# Reading a RidA surface, one side chain at a time

A tryptophan lies along a helix of our target, a RidA family protein from an unclassified Mesorhizobium. Around it are polar and charged side chains, a loop carrying proline and leucine, and a short stretch of strand. A 94-residue minibinder faces this patch with three strands and their loops.

Target sequence: MAIERIGPSEIMHNVVAKDGTLYLGGITAKDTTGDMYAQTKDLLERADSILASAGSSKQQLLSAVIFITDFAQKPKMNQAWAEWLNPLDMPARTTVGVAQLGPGELVEISLTASR

Starting binder: RKAEELLEDPDYAENLGEEVVEEYGLEKYAEYSVYLTKFKGRDGKDYVAVNLFNNGPPDRMFWGQVPADDPDIEEKIEKEAERLAKEALEEAER

The predicted pose of the binder on its target:
Amino acid sequence: MAIERIGPSEIMHNVVAKDGTLYLGGITAKDTTGDMYAQTKDLLERADSILASAGSSKQQLLSAVIFITDFAQKPKMNQAWAEWLNPLDMPARTTVGVAQLGPGELVEISLTASR
Amino acid sequence: RKAEELLEDPDYAENLGEEVVEEYGLEKYAEYSVYLTKFKGRDGKDYVAVNLFNNGPPDRMFWGQVPADDPDIEEKIEKEAERLAKEALEEAER
């Protein structure tokens, strides 16, 4: 099937779809003044909107790669994650520590989903 | 207590997590945390999920569920947390 591109910006799209699989651009919090719990909760609300715009939902996640700058705060990210997603719908997940993200950003999540 | 009261208590899951981690010696292997969440099962009923996260590498979660309307919900949540901690210990020792 042809490649579908959703949510254009200058250098990327929010979602690229092919053959029923969605590849989302990296998602970070809108408000970066809070701790990793607050930033994860914020970005997951953005993920809900982006998935919906592509005709999908968090129940259709396939994989998640989570980038964090501070492993001491990983429990805070996990709390927001557990509150957000039904345990029956958990995707394949990997969390990786990175030296830095954008200014003030503590967490970034790269998702794939089915349509 | 009812499911909502346990879920709204900011210390309940944290204390439960600390208790089962210490009881099973999980801190020797990684940092683990317990979180309680409410979800609707595929049968349409409400459940409390008992989640035990490994907060280090590798990224690992153990979980179980208790019906949200269970009259013995507090006891059953605590029993689930113990079962999950034992499972996590067995995996860590492999």
């Amino acid at each position: 099937m042809a490649i579908e591109r959703i949510g254009p910006s200058e250098i990327m799209h929010n979602v690229v779809a092919k053959d029923g699989t969605l590849y989302l651009g990296g998602i970070t919090a809108k408000d970066t003044t809070g701790d990793m719990y607050a930033q994860t909760k914020d970005l997951l609300e953005r993920a809900d909107s982006i998935l919906a715009s592509a005709g999908s939902s968090k129940q259709q996640l396939l994989s998640a790669v989570i980038f964090i700058t501070d492993f001491a705060q990983k429990p805070k990210m996990n709390q927001a994650w557990a509150e957000w997603l039904n345990p029956l719908d958990m995707p394949a997940r990997t969390t990786v520590g990175v030296a830095q993200l954008g200014p003030g950003e503590l967490v970034e999540i790269s998702l794939t989903a089915s349509r | 207590r009812k499911a909502e009261e346990l879920l709204e208590d900011p210390d309940y899951a944290e204390n439960l997590g600390e208790e089962v981690v210490e009881e099973y010696g999980l801190e020797k292997y990684a940092e683990y945390s317990v979180y309680l969440t409410k979800f609707k099962g595929r049968d349409g009923k409400d459940y409390v999920a008992v989640n035990l996260f490994n907060n280090g590498p590798p990224d690992r979660m153990f979980w179980g569920q208790v019906p949200a309307d269970d009259p013995d919900i507090e006891e059953k949540i605590e029993k689930e947390a113990e079962r999950l901690a034992k499972e996590a210990l067995e995996e860590a020792e492999r």

Every structure and outcome here comes from computational prediction, and nothing has been measured.

That tryptophan is the target's W81. Throughout, residues numbered 71 and above belong to the target, and those numbered 63 and below to the binder. Each step makes a few replacements in the working design, the best one so far, and is compared with it.

## Step 1: Positions 39, 53 and 54

With F39→L, F53→L and N54→L, the design is expected to be a weaker binder. On the first strand, F39 rests against the target's N86, P87 and L88, but leucine misses P87. On the second, F53 covers N78, W81 and A82, while leucine keeps only N78. Position 54 hardly meets the target either way. The smaller side chains probably cover too little surface, and the starting design stays.

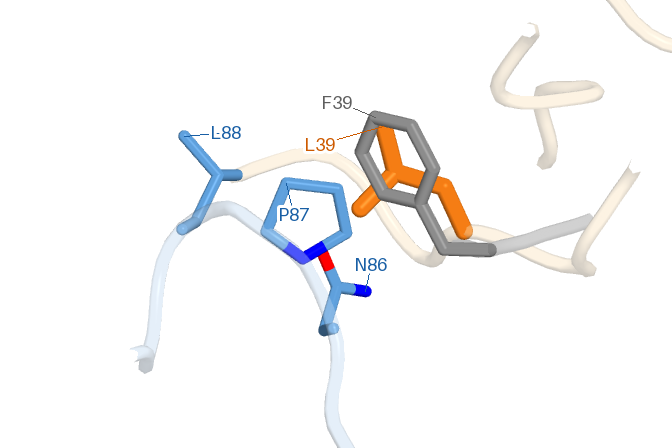
F39→L beside the target's N86, P87 and L88, with the old side chain gray, the new one orange and target residues blue. Only one of the repeated predictions is pictured each time, with dashes for its possible hydrogen bonds; the text counts only contacts that most of the models share.

## Step 2: Positions 42 and 59

R42→F and D59→Y give what is expected to be a much weaker binder, with no reliable placement on the target. Both original loop residues form salt bridges: R42 with D89, and D59 with K74 and R93. D59 also hydrogen-bonds to the side chain and backbone of T95. Neutral rings cannot replace those charge pairs, though either loss could be responsible.

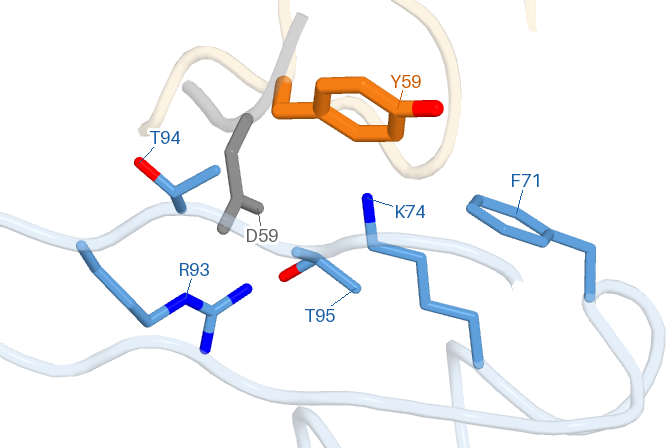
D59→Y with the target's F71, K74, R93, T94 and T95.

## Step 3: Positions 35 and 63

A variant carrying Y35→W and W63→M is expected to bind more weakly. Y35, on the first strand, lies against N78 and Q79 and hydrogen-bonds to the backbone of P75; the larger tryptophan retains only Q79. On the third strand, W63 spans P87 and L88, whereas methionine reaches just P87. Both changes thin the interface, and neither is kept.

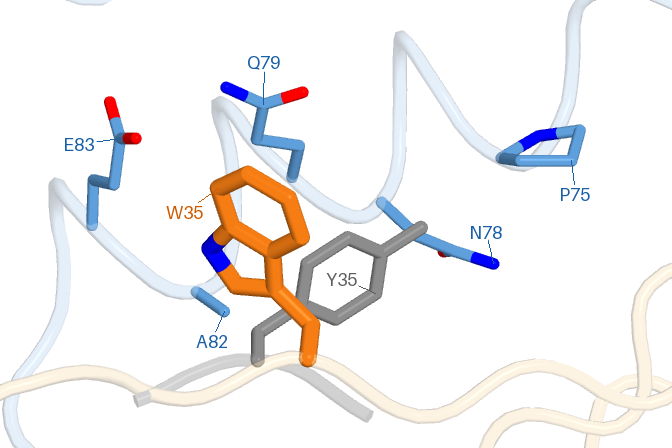
Y35→W with the target's P75, N78, Q79, A82 and E83.

## Step 4: Positions 35, 37 and 51

The combination of Y35→F, T37→K and N51→Q is expected to make a stronger binder. F35 gives up the hydrogen bond to P75 but adds A82 to its contacts with N78 and Q79. Where T37 simply leans on A82, lysine hydrogen-bonds to the backbone of A82, E83 and L85. Carbonyls at the end of a helix are natural partners for a positive charge, so this looks like a helix cap.

Q51 only grazes the target, and both the K40 backbone bond to N86 and the R42 salt bridge disappear. The cap may contribute to the gain, but the three replacements share the credit, and all enter the working design.

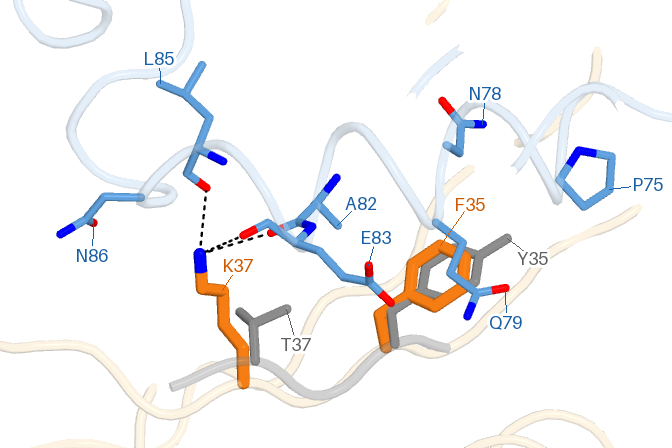
Y35→F and T37→K with the target's P75, N78, Q79, A82, E83, L85 and N86.

## Step 5: Positions 33 and 59

After S33→V and D59→V, a much weaker binder is expected, and the prediction cannot settle on a complex. S33 merely brushes P75, while D59 ties together K74, R93 and T95 and also touches T94. Valine offers neither charge nor side-chain hydrogen bonds, making position 59 the likelier cause.

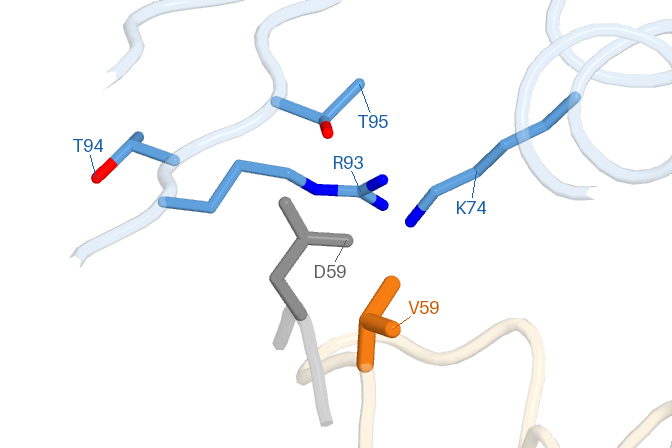
D59→V with the target's K74, R93, T94 and T95.

## Step 6: Positions 42, 53 and 56

R42→Y, F53→W and G56→W together are expected to yield a weaker binder. Y42 keeps L88 and adds a hydrogen bond to D89. W53 retains the phenylalanine's partners and extends to M90 and R93, while W56 preserves the backbone bond to K74. These contacts do not explain the decline. Strain from putting tryptophan in place of a loop glycine is one possibility.

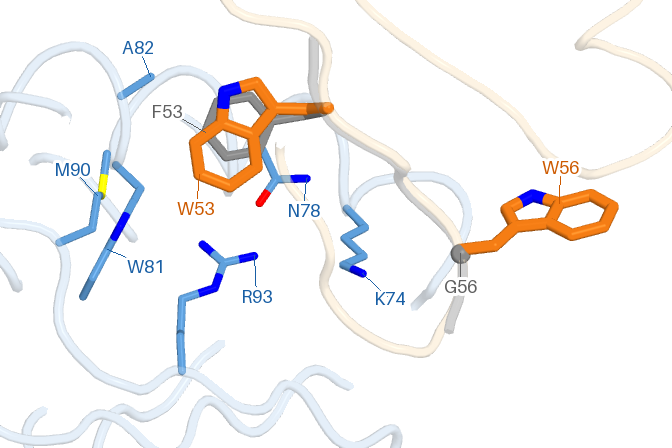
F53→W and G56→W with the target's K74, N78, W81, A82, M90 and R93.

## Step 7: Positions 31, 42 and 59

This step brings E31→Y, R42→W and D59→L, and the result is expected to be a far weaker binder. No dependable binding geometry emerges. E31 and R42 have only peripheral contacts, with P75 and L88. Leucine roughly resembles aspartate in shape, but presumably leaves K74 and R93 without their negative partner.

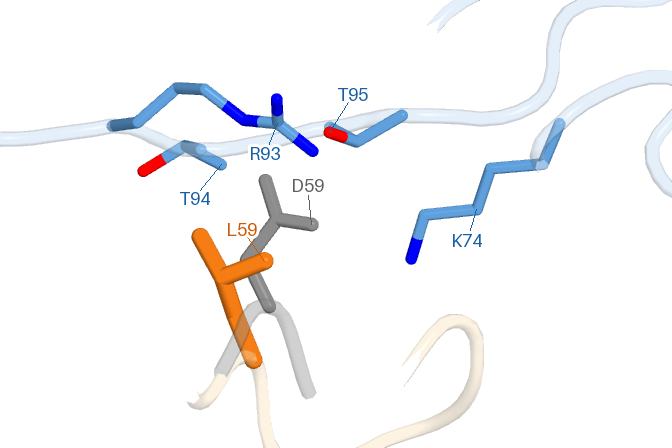
D59→L with the target's K74, R93, T94 and T95.

## Step 8: Positions 31, 55 and 59

A much weaker binder is expected from E31→L, N55→L and D59→E, again without a trustworthy complex. Glutamate keeps the charge at 59, but its extra carbon may misplace it among K74, R93 and T95. Meanwhile N55, a loop residue lying against P75, loses the amide that hydrogen-bonds to N78. Either change could disrupt this polar region.

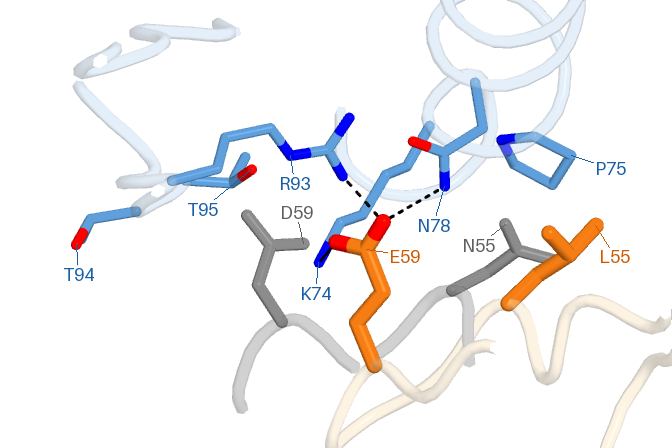
D59→E and N55→L with the target's K74, P75, N78, R93, T94 and T95.

## Step 9: Positions 35, 55 and 61

With F35→S, N55→G and M61→I, the binder is expected to be far weaker, and its position becomes uncertain. Serine removes the ring lying on the helix, glycine removes the amide that meets N78, and branched isoleucine replaces the flexible third-strand methionine touching M90. With three contact points changed, no single cause stands out.

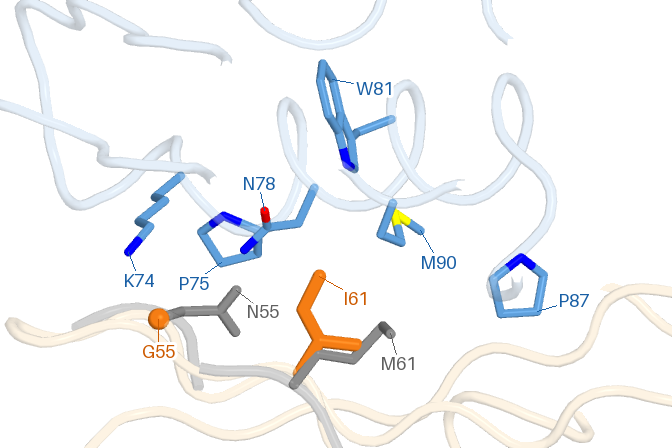
N55→G and M61→I, overlaid on the working design's pose, with the target's K74, P75, N78, W81, P87 and M90.

## Step 10: Positions 31 and 35

The pair E31→L and F35→G is expected to make a much weaker binder. A complex still forms in the model, with L31 against P75, but glycine abandons N78, Q79 and A82, and F53 loses W81. Position 35 seems to need a substantial side chain. Glycine may also destabilize the strand.

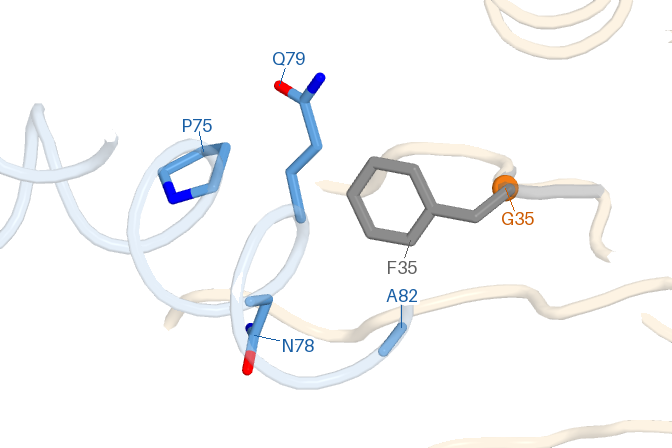
F35→G with the target's P75, N78, Q79 and A82.

## Step 11: Positions 35, 37 and 53

F35→R, K37→V and F53→K produce what is expected to be a far weaker binder, one the model cannot place with confidence. Both rings facing the helix become positively charged chains, and valine has no side-chain donor for the carbonyls K37 holds. The design probably loses its nonpolar cover and its cap at once.

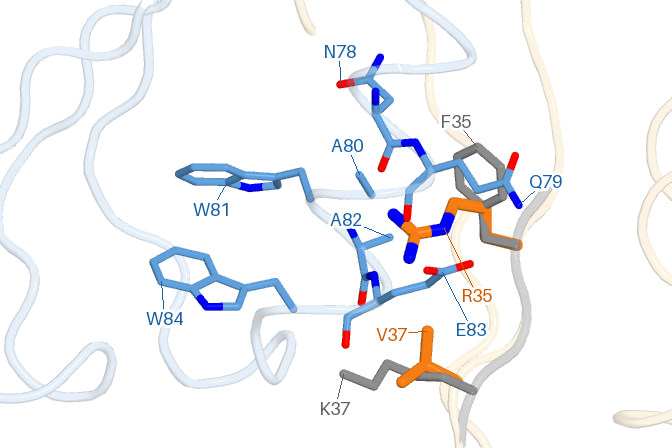
K37→V and F35→R, overlaid on the working design's pose, with the target's helix from N78 to W84.

## Step 12: Positions 42 and 53

Making R42→W and F53→L is expected to give a weaker binder. W42 touches L88 just as arginine does. L53, however, misses W81 and only skims N78 and A82. Other contacts shift too: F35 trades N78 and Q79 for E83, and P87 loses F39 while gaining Q51. As in step 1, leucine looks too small for position 53.

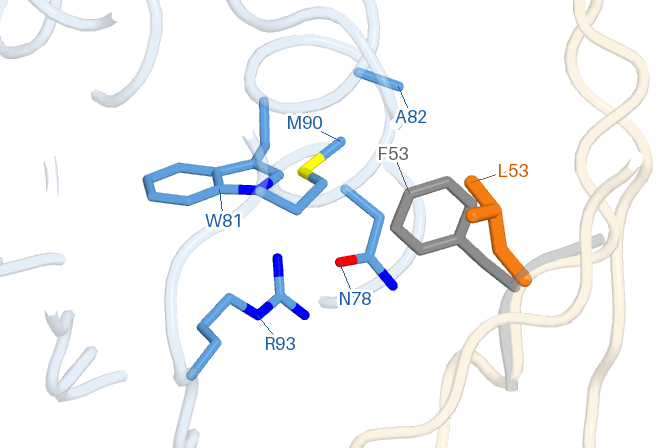
F53→L with the target's N78, W81, A82, M90 and R93.

## Step 13: Positions 35 and 42

The design with F35→R and R42→Y is expected to be a weaker binder. R35 keeps Q79 and forms a salt bridge with E83, and Y42 hydrogen-bonds to D89. But position 35 lets go of N78 and A82, and F53 parts from W81. The new polar links, likely exposed to water, apparently do not repay the lost packing.

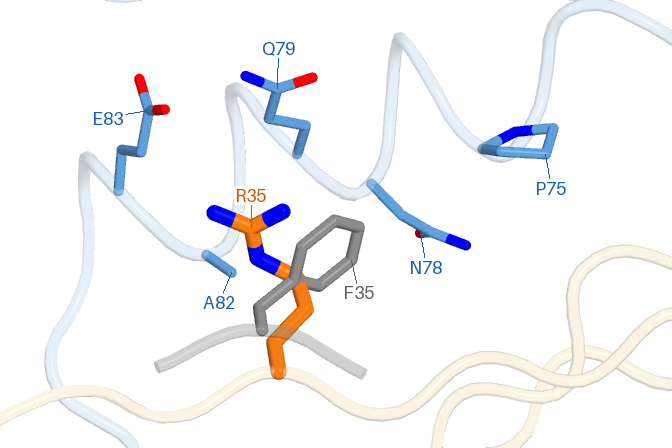
F35→R with the target's P75, N78, Q79, A82 and E83.

## Step 14: Positions 35, 39 and 54

A weaker binder is expected with F35→M, F39→L and N54→D. Methionine holds Q79 and A82 but not N78, L39 again falls short of P87, and F53 loses W81. D54 stays marginal. Small gains elsewhere, including Q51 against P87, do not seem to offset the loss of two rings.

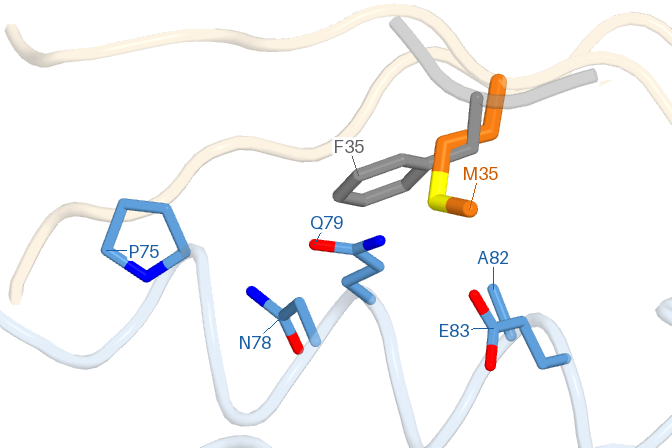
F35→M with the target's P75, N78, Q79, A82 and E83.

## Step 15: Positions 31 and 35

With E31→D and F35→I, the binder is expected to be about as strong as the working design, which stays in place. D31 remains at the fringe near P75, and isoleucine keeps N78, Q79 and A82. Covering those three appears to matter more than being aromatic. F53 loses W81 here too, while N54 gains a backbone bond to K74, so losing W81 need not mean a decline.

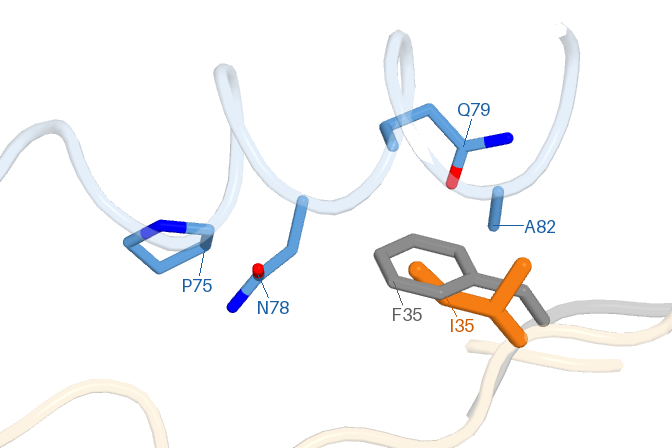
F35→I with the target's P75, N78, Q79 and A82.

## Step 16: Positions 35 and 59

F35→L with D59→Y is expected to be a much weaker binder, and no credible complex is found. Leucine keeps position 35 nonpolar, like the isoleucine just tolerated. Suspicion therefore falls on tyrosine, which puts a bulky neutral ring where aspartate pairs with K74 and R93.

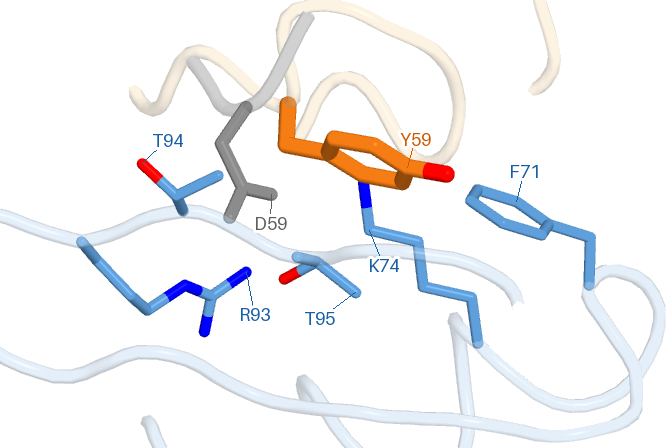
D59→Y, overlaid on the working design's pose, with the target's F71, K74, R93, T94 and T95.

## Step 17: Positions 37, 53 and 55

Combining K37→E, F53→P and N55→T is expected to leave a far weaker binder, with its placement unresolved. Glutamate would bring negative charge to the carbonyls of A82, E83 and L85. Proline removes the ring over W81 and suits a strand poorly, and threonine may be too short to bond with N78. Any of these could contribute.

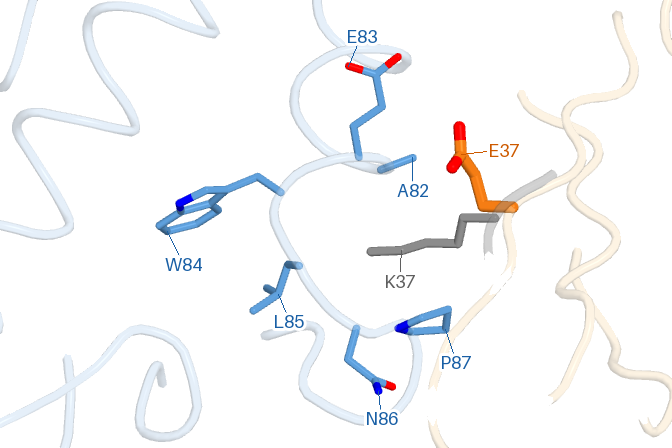
K37→E with the target's A82, E83, W84, L85, N86 and P87.

## Step 18: Positions 40 and 54

With K40→P and N54→H, the design is expected to be a stronger binder. K40 has no persistent target contact in the working design, and proline only brushes N86. H54, like asparagine, makes slight contact with K74 and N78, while E31 settles against P75. These small changes do not account for the gain, though proline may stiffen the backbone next to F39. Both replacements are kept.

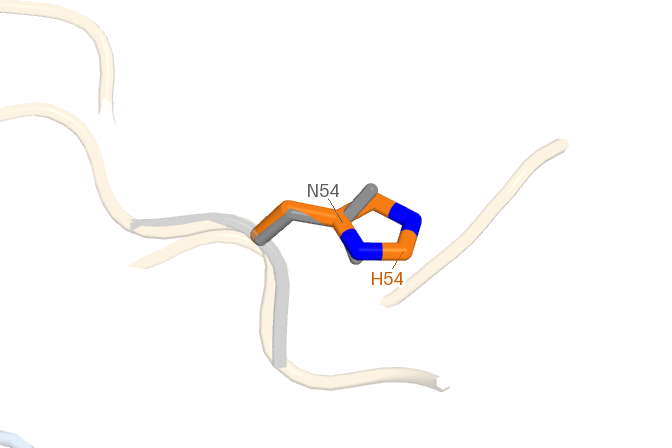
N54→H, with no target residue close enough to be drawn.

## The final design

The best design overall comes from step 18 and carries Y35→F, T37→K, K40→P, N51→Q and N54→H. Its interface is predicted with confidence, and it is expected to be a much stronger binder than the starting design.

Final binder: RKAEELLEDPDYAENLGEEVVEEYGLEKYAEYSVFLKKFPGRDGKDYVAVQLFHNGPPDRMFWGQVPADDPDIEEKIEKEAERLAKEALEEAER

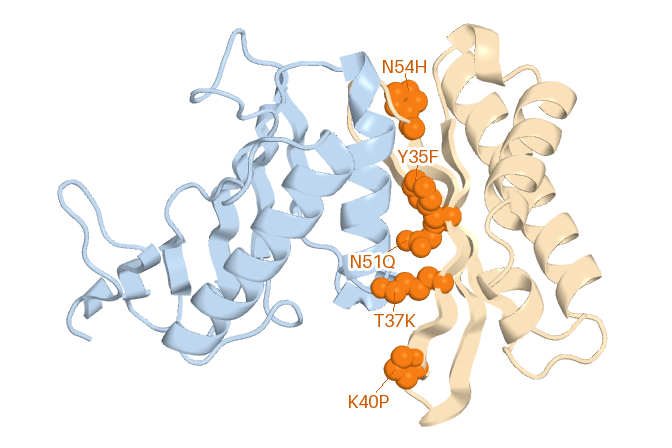
The whole final complex, with the target pale blue, the binder pale orange and side chains that differ from the start as orange spheres.

## What this target wants

At the target's K74, R93 and T95, the predictions favor a short, negative side chain: the binder's D59. Every variant replacing it, even with glutamate, loses a reliable pose, although each carries other changes too. Nearby, the favored designs keep N55 bonded to N78, G56 bonded to K74, and P57 against F71.

Along the helix, the predictions favor phenylalanine or isoleucine at 35, phenylalanine at 53, and lysine at 37 to meet the backbone carbonyls. Over P87 and L88 they favor the broad rings of F39 and W63, with A49 beside P87 and M61 against M90. P40 and H54 are favored as a pair, for reasons the contacts leave open.

The predictions argue against shrinking the rings at 39, 53 and 63, putting glycine, serine or arginine at 35, and removing the positive charge at 37. Nor do they favor bulk for its own sake: the variants with tryptophan at 35, or at 53 and 56, are expected to be weaker binders.